Side-chain changes in a minibinder against Low temperature requirement C protein

The target was the bacterial Low temperature requirement C protein.

Target sequence: MKELVKELIQKRGVKIEDIAKLVFELQTKYLPITMDMCLEVVDSVLEKREVQNAVLTGICLDMAAEKGHMEEPLLSMLLTDEPLYGVDEILALSITNIYGSIAFTNYGYIDKTKMGIVGVINEHKNHQCNTFLDDLVSAIASAGCSKLAHNFVREQEGKSKKEREPD

Starting binder sequence: SNMEYYFELIIKFVIIMLDPEDPETKERMRKSEEAFEKFMNGEISLEEFRQIVLELFKNFEDIQDQINEMTDHMKEYEDILNP

Structure prediction before any mutation:
Amino acid sequence: MKELVKELIQKRGVKIEDIAKLVFELQTKYLPITMDMCLEVVDSVLEKREVQNAVLTGICLDMAAEKGHMEEPLLSMLLTDEPLYGVDEILALSITNIYGSIAFTNYGYIDKTKMGIVGVINEHKNHQCNTFLDDLVSAIASAGCSKLAHNFVREQEGKSKKEREPD
Amino acid sequence: SNMEYYFELIIKFVIIMLDPEDPETKERMRKSEEAFEKFMNGEISLEEFRQIVLELFKNFEDIQDQINEMTDHMKEYEDILNP
Repeated sequence: MKELVKELIQKRGVKIEDIAKLVFELQTKYLPITMDMCLEVVDSVLEKREVQNAVLTGICLDMAAEKGHMEEPLLSMLLTDEPLYGVDEILALSITNIYGSIAFTNYGYIDKTKMGIVGVINEHKNHQCNTFLDDLVSAIASAGCSKLAHNFVREQEGKSKKEREPD
Repeated sequence: SNMEYYFELIIKFVIIMLDPEDPETKERMRKSEEAFEKFMNGEISLEEFRQIVLELFKNFEDIQDQINEMTDHMKEYEDILNP
């Protein structure tokens, strides 16, 4: 399933490295990280069944809309990226909710600033339907940010040499 | 540092919720940064920092919720380093 989802993302013009680069750019000022660590957390996010299902659903809906294989009024809503539709954001939140408020905040920040590959998707010149794609990419990167931050807290706890004290 | 990371999540949330080009928002962010520097330098406690920033955003309930959550993370991290 993970490899199929990665293939779908890449078919839509987004490399997994582009998502990892978002994680790197959001986190590198504050945490001593490498791109390999960013790739690892993105890969870990994509292992989650809930994430896999969200990506599959959103990309397949974008692709179906592109082909006109969808009933009205939904077809027009997706093709025009209707702001009051909102289901694309709900689907993105299904990913960020796994990882908490850090993921939610970074998702909102990426959406507001149109960072990196998200800006490219937003200005896509091949007339691709991307109603779900930009939200999903932003949510995956944001989840990666949360997981990376959690890994550093867990690492600090593991560096504590305190053991269970006898009574 | 993890402290700077959590502080920047407060600032990111302000940028999401408010207009970052608004002079009042810029001033609130500047004062928040000043307070955070004092906290990091040991001039004020984490609780003093929290109260300063809560007051700066007293009319913005969602931002106050974010401040409380991020300062809770800061507290947890501080407790890990100084058990």

All structures and effects on binding described here were computed, and none was tested by experiment.

Of the starting binder and its Leu9Trp mutant, the starting binder was predicted to bind far better, and it remained the working design. Leu9, in the binder's first helix, had rested against target Ile102 and Thr105. With tryptophan there, the binder could not be placed reliably, which suggested that the large ring did not fit.

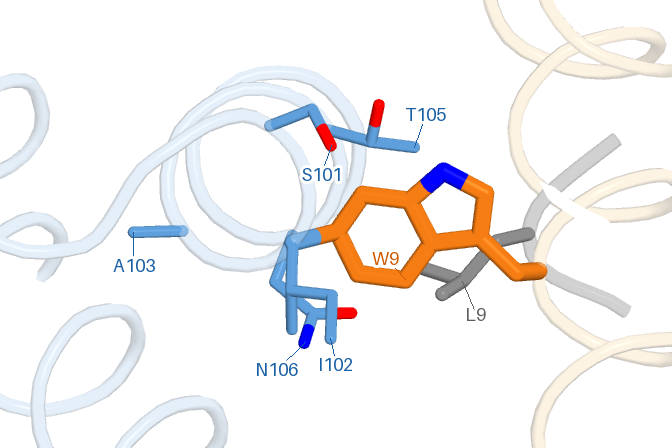
Leu9Trp beside target Ile102, Thr105 and Asn106, with the old side chain in gray, the new one in orange and target residues in blue. These views use one predicted model apiece and draw its polar contacts as dashes; the discussion ignores those that don't recur across predictions.

Tyr6Met made little difference to predicted binding and was not kept. In the first helix, Tyr6 had only grazed target Ile102 and Val153, and methionine grazed Ile102 alone, while binder Glu4 settled against target Tyr30. The aromatic ring apparently contributed little.

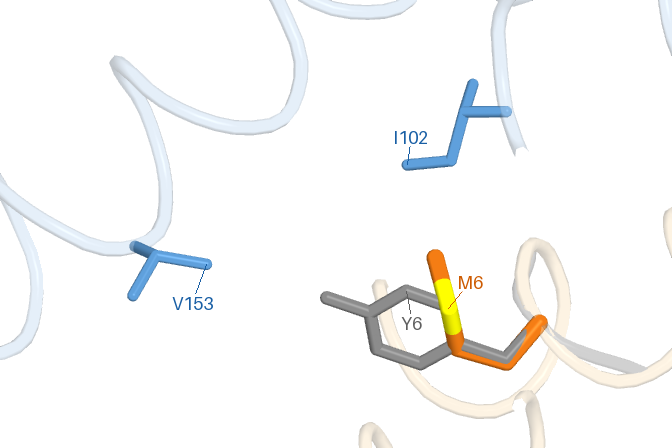
Tyr6Met with target Ile102 and Val153.

For Glu8Ala, binding was expected to fall steeply, so the glutamate stayed. From the first helix, Glu8 had both hydrogen-bonded to target Tyr30 and lain against it. The mutant gave no trustworthy bound arrangement. Alanine is short and its side chain cannot form hydrogen bonds, so losing the hold on Tyr30 was a likely cause.

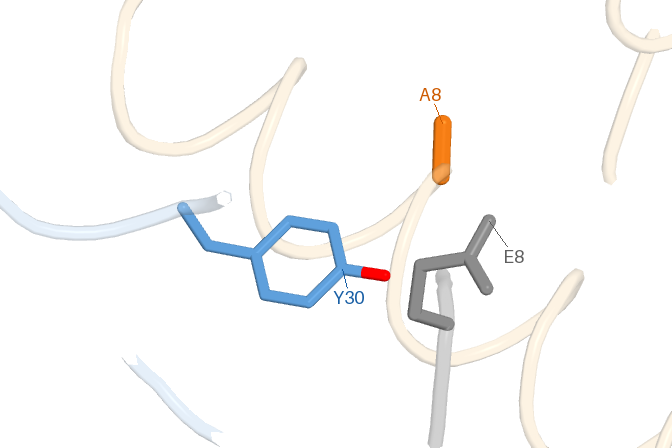
Glu8Ala overlaid on the earlier design's pose, with target Tyr30.

Pro83Tyr, at the binder's C-terminus, had a roughly neutral influence on modelled binding and was set aside. Proline had made no consistent contact, and tyrosine only brushed target Lys161 and Arg164. Binder Ile80 gained a backbone hydrogen bond to target Arg164, without evident benefit.

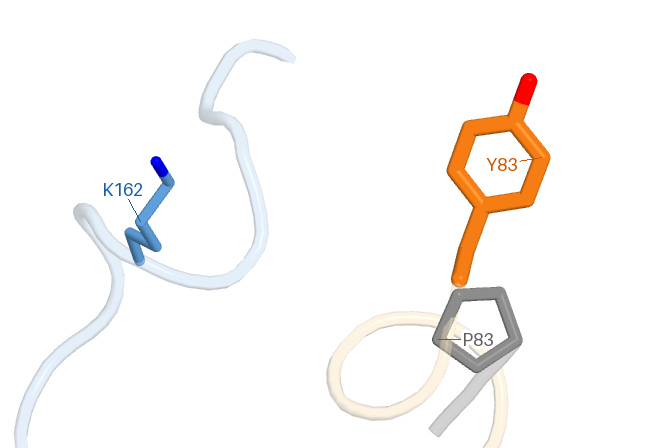
Pro83Tyr with target Lys162.

Given Glu4Phe, binding was expected to be greatly diminished, and the mutation was dropped. Glu4, in the first helix, had made only glancing contact with target Tyr30, and the mutant had no dependable position on the target. So slight a contact did not explain so large a loss.

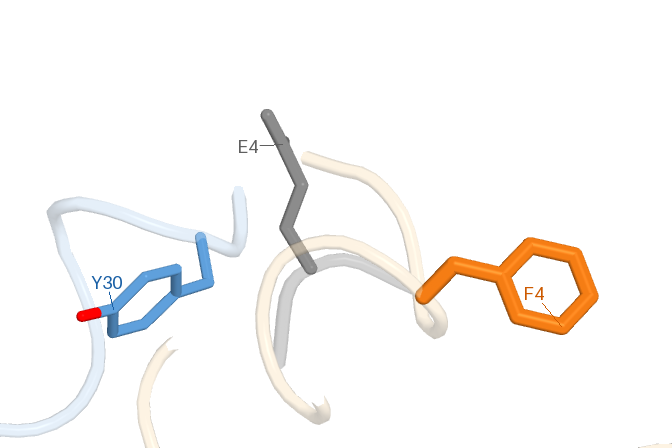
Glu4Phe overlaid on the earlier design's pose, with target Tyr30.

The predicted affinity of Met70Tyr trailed that of the working design, which kept its methionine. Met70, in the fourth helix, had just reached target Ser101, and the mutant's placement was uncertain. A rigid ring may have been harder to accommodate than a flexible chain, though the contacts did not establish this.

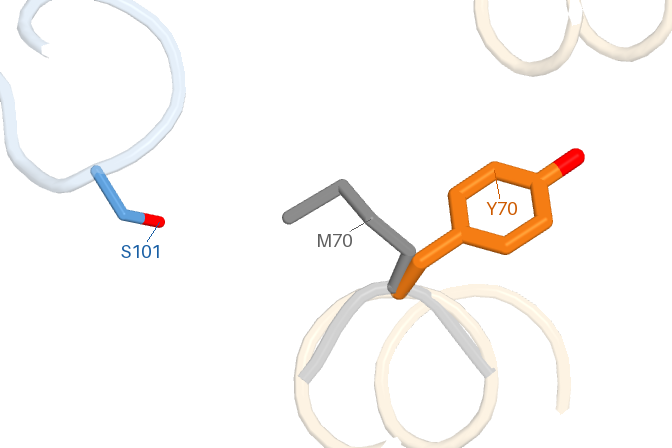
Met70Tyr overlaid on the earlier design's pose, with target Ser101.

Between the working design and Asn2Trp, neither was the clearly better predicted binder, and the mutation was not adopted. Asn2, at the start of the first helix, had skimmed target Leu31, Phe152 and Val153. Tryptophan packed against these and Ala149, while binder Glu4 and Phe13 gained contact with target Tyr30 and Phe104, respectively. However, binder Ile16 lost its backbone hydrogen bond to target Lys112, and binder Tyr77 left target Gln156. The gains and losses may have cancelled.

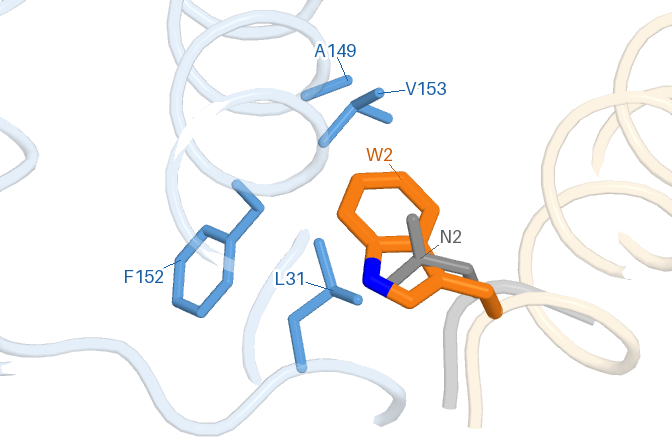
Asn2Trp with target Leu31, Ala149, Phe152 and Val153.

Asn2Met made predicted binding far stronger, and this mutant became the working design. Where asparagine had hardly reached target Leu31, Phe152 and Val153, methionine nestled against them. Binder Glu4 gained packing with target Tyr30, and binder Tyr77 with target Val153, although the backbone bond from binder Ile16 to target Lys112 was again lost. Hydrophobicity alone could not account for the gain, since tryptophan had covered the same patch. The slimmer, flexible methionine probably filled it with less disturbance, as Tyr77 kept its contact with target Gln156 this time.

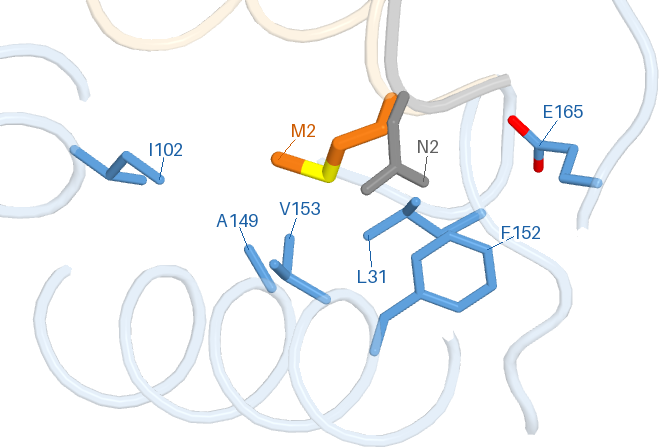
Asn2Met with target Leu31, Ile102, Ala149, Phe152 and Val153.

For Tyr77Trp, made on the design now carrying Met2, binding was expected to hold about level, and tyrosine was retained. This fourth-helix residue had leaned on target Val153 and Gln156, and tryptophan extended the contact to Phe152. Binder Ile80 gained a backbone hydrogen bond to target Ser160, but binder Tyr5 lost a hydrogen bond to target Asn106. The broader ring seemed to offer no net advantage.

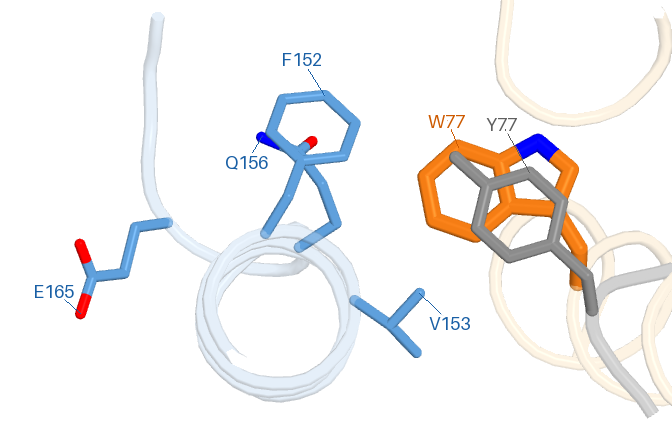
Tyr77Trp with target Phe152, Val153 and Gln156.

Leu9Arg strongly disfavored binding in the prediction and was rejected. Leucine's packing against target Ile102 and Thr105 gave way to hydrogen bonds from arginine to Thr105 and Asn106. Binder Leu18 gained a backbone hydrogen bond to target Lys112, and binder Met70 met target Ile102. Meanwhile, binder Tyr5 lost its hydrogen bonds to target Gln27 and Asn106, and binder Gln66 lost its bond to target Thr105. Taken with the tryptophan result, this suggested a site with little room for a large side chain, even one able to form bonds of its own.

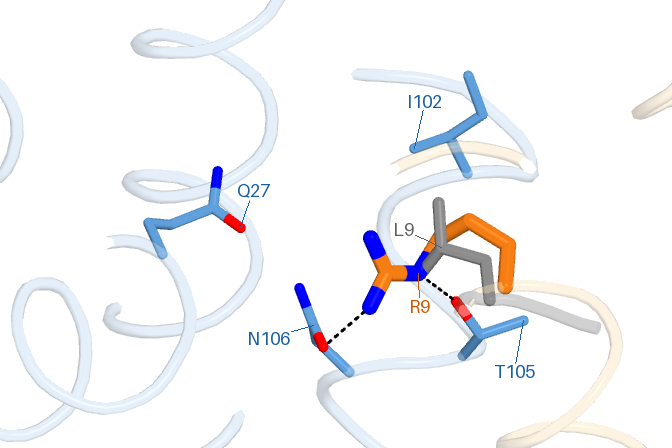
Leu9Arg with target Gln27, Ile102, Thr105 and Asn106.

Given Leu9Pro, binding was expected to be essentially unaltered, and leucine stayed. Proline kept the contact with target Ile102 but not Thr105, and binder Tyr6 and Met70 closed in on Ile102. Binder Tyr5 lost its packing with target Tyr30 and its hydrogen bonds to target Gln27 and Asn106. Proline usually strains a helix, but it is compact and nonpolar, and the neighbors' new packing may have compensated.

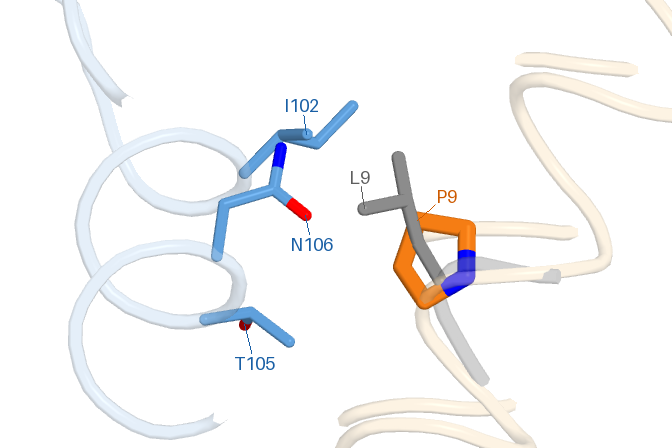
Leu9Pro with target Ile102, Thr105 and Asn106.

The computed affinity of Ile16Val roughly equalled that of the working design, which was left unchanged. Near the end of the first helix, isoleucine had covered target Thr105, Gly108 and Tyr109, whereas the shorter valine covered only Gly108 and Tyr109. Binder Leu18 gained a backbone hydrogen bond to target Lys112, and binder Tyr5 lost its bond to target Asn106. Reaching Thr105 from here appeared dispensable.

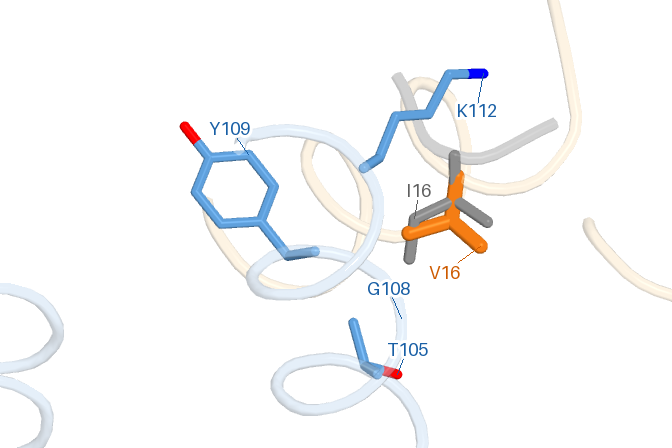
Ile16Val with target Thr105, Gly108, Tyr109 and Lys112.

Of the working design and Ser1Asp, neither was predicted to bind appreciably better, so serine remained. Both N-terminal residues formed the same backbone-to-backbone hydrogen bond with target Tyr30, which presumably needed no particular side chain. Elsewhere, binder Ile80 gained a backbone bond to target Ser160 and binder Pro83 met target Arg164, while binder Tyr5 lost its bond to target Asn106.

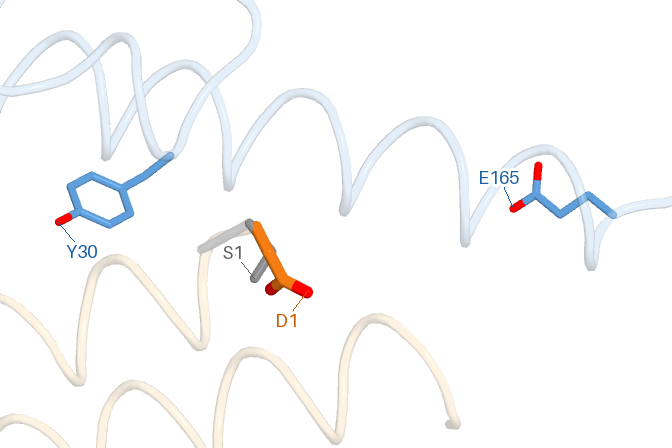
Ser1Asp with target Tyr30 and Glu165.

Lys12Arg improved predicted binding and joined Met2 in the working design. From the first helix, lysine had hydrogen-bonded to target Asn106 and lain against Tyr109. Arginine preserved these contacts, packed against target Leu26 and hydrogen-bonded to its backbone. Its longer reach and branched guanidinium group probably let it bridge Leu26 and Asn106. Backbone hydrogen bonds also appeared from binder Ile16 and Leu18 to target Lys112 and from binder Ile80 to target Ser160, while binder Tyr5 lost contact with target Ala149.

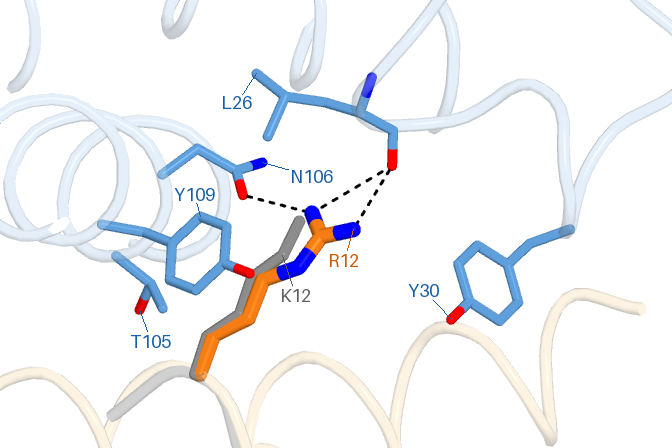
Lys12Arg with target Leu26, Tyr30, Asn106 and Tyr109.

For Ile16Val, now tested alongside Arg12, binding was again expected to hold, and isoleucine was kept. Valine gave up target Thr105 but maintained the packing with Gly108 and Tyr109 and the backbone bond to Lys112. The extra methyl group thus seemed to matter little in either background.

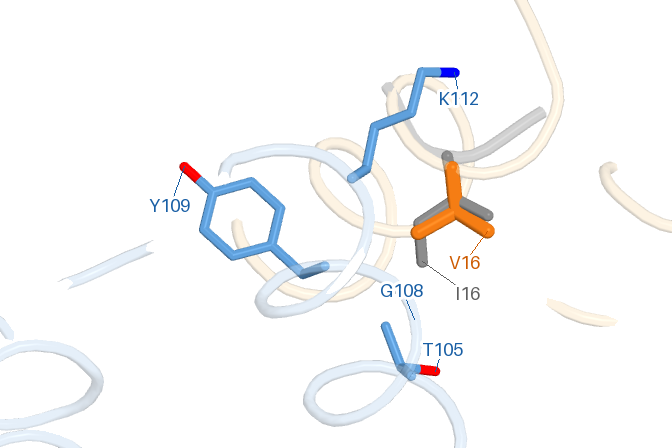
Ile16Val in the Arg12 design, with target Thr105, Gly108, Tyr109 and Lys112.

Gln66His, in the fourth helix, was about neutral for modelled binding and was not carried forward. Glutamine had hydrogen-bonded to target Thr105, whereas histidine rested against it. Either kind of contact apparently served.

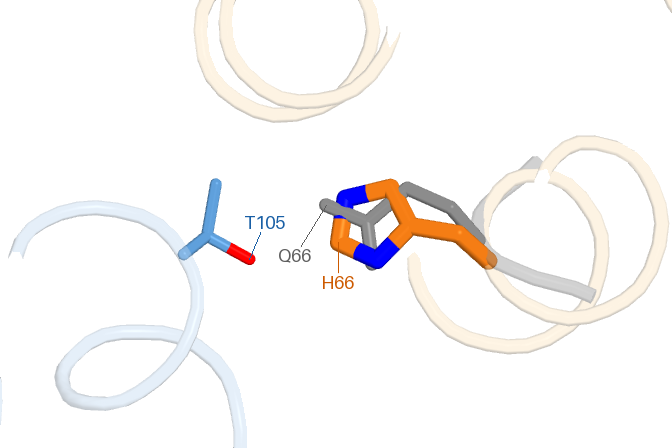
Gln66His with target Thr105.

The best design in the series carried Asn2Met and Lys12Arg. It was predicted to bind far better than the starting binder, and its interface was modelled with confidence.

Final binder sequence: SMMEYYFELIIRFVIIMLDPEDPETKERMRKSEEAFEKFMNGEISLEEFRQIVLELFKNFEDIQDQINEMTDHMKEYEDILNP

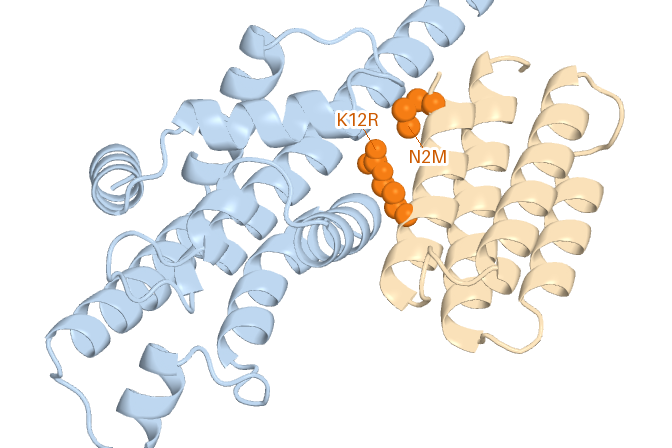
The whole final complex, with the target in pale blue, the binder in pale orange, and the binder's Met2 and Arg12 side chains as orange spheres.

Overall, the predictions favored an interface carried mainly by the binder's first helix. They preferred flexible, hydrophobic methionine at position 2, against target Leu31, Ala149, Phe152 and Val153, and arginine at position 12, spanning target Leu26, Asn106 and Tyr109. They favored keeping glutamate at position 8 as a hydrogen-bond partner for target Tyr30, and a compact nonpolar residue at position 9 against target Ile102. Position 16 accepted either isoleucine or valine over target Gly108 and Tyr109. Binder Tyr5, Ile15, Glu69 and Ile80 also made contacts but were never varied, so their preferences remained unknown. The fourth helix gave support, with either tested aromatic residue at position 77 and either glutamine or histidine at position 66.

The predictions argued against tryptophan or arginine at binder position 9, alanine at 8, phenylalanine at 4 and tyrosine at 70. They gave no reward for tryptophan at positions 2 or 77, despite its added contacts, or for the changes tried at the binder's terminal residues.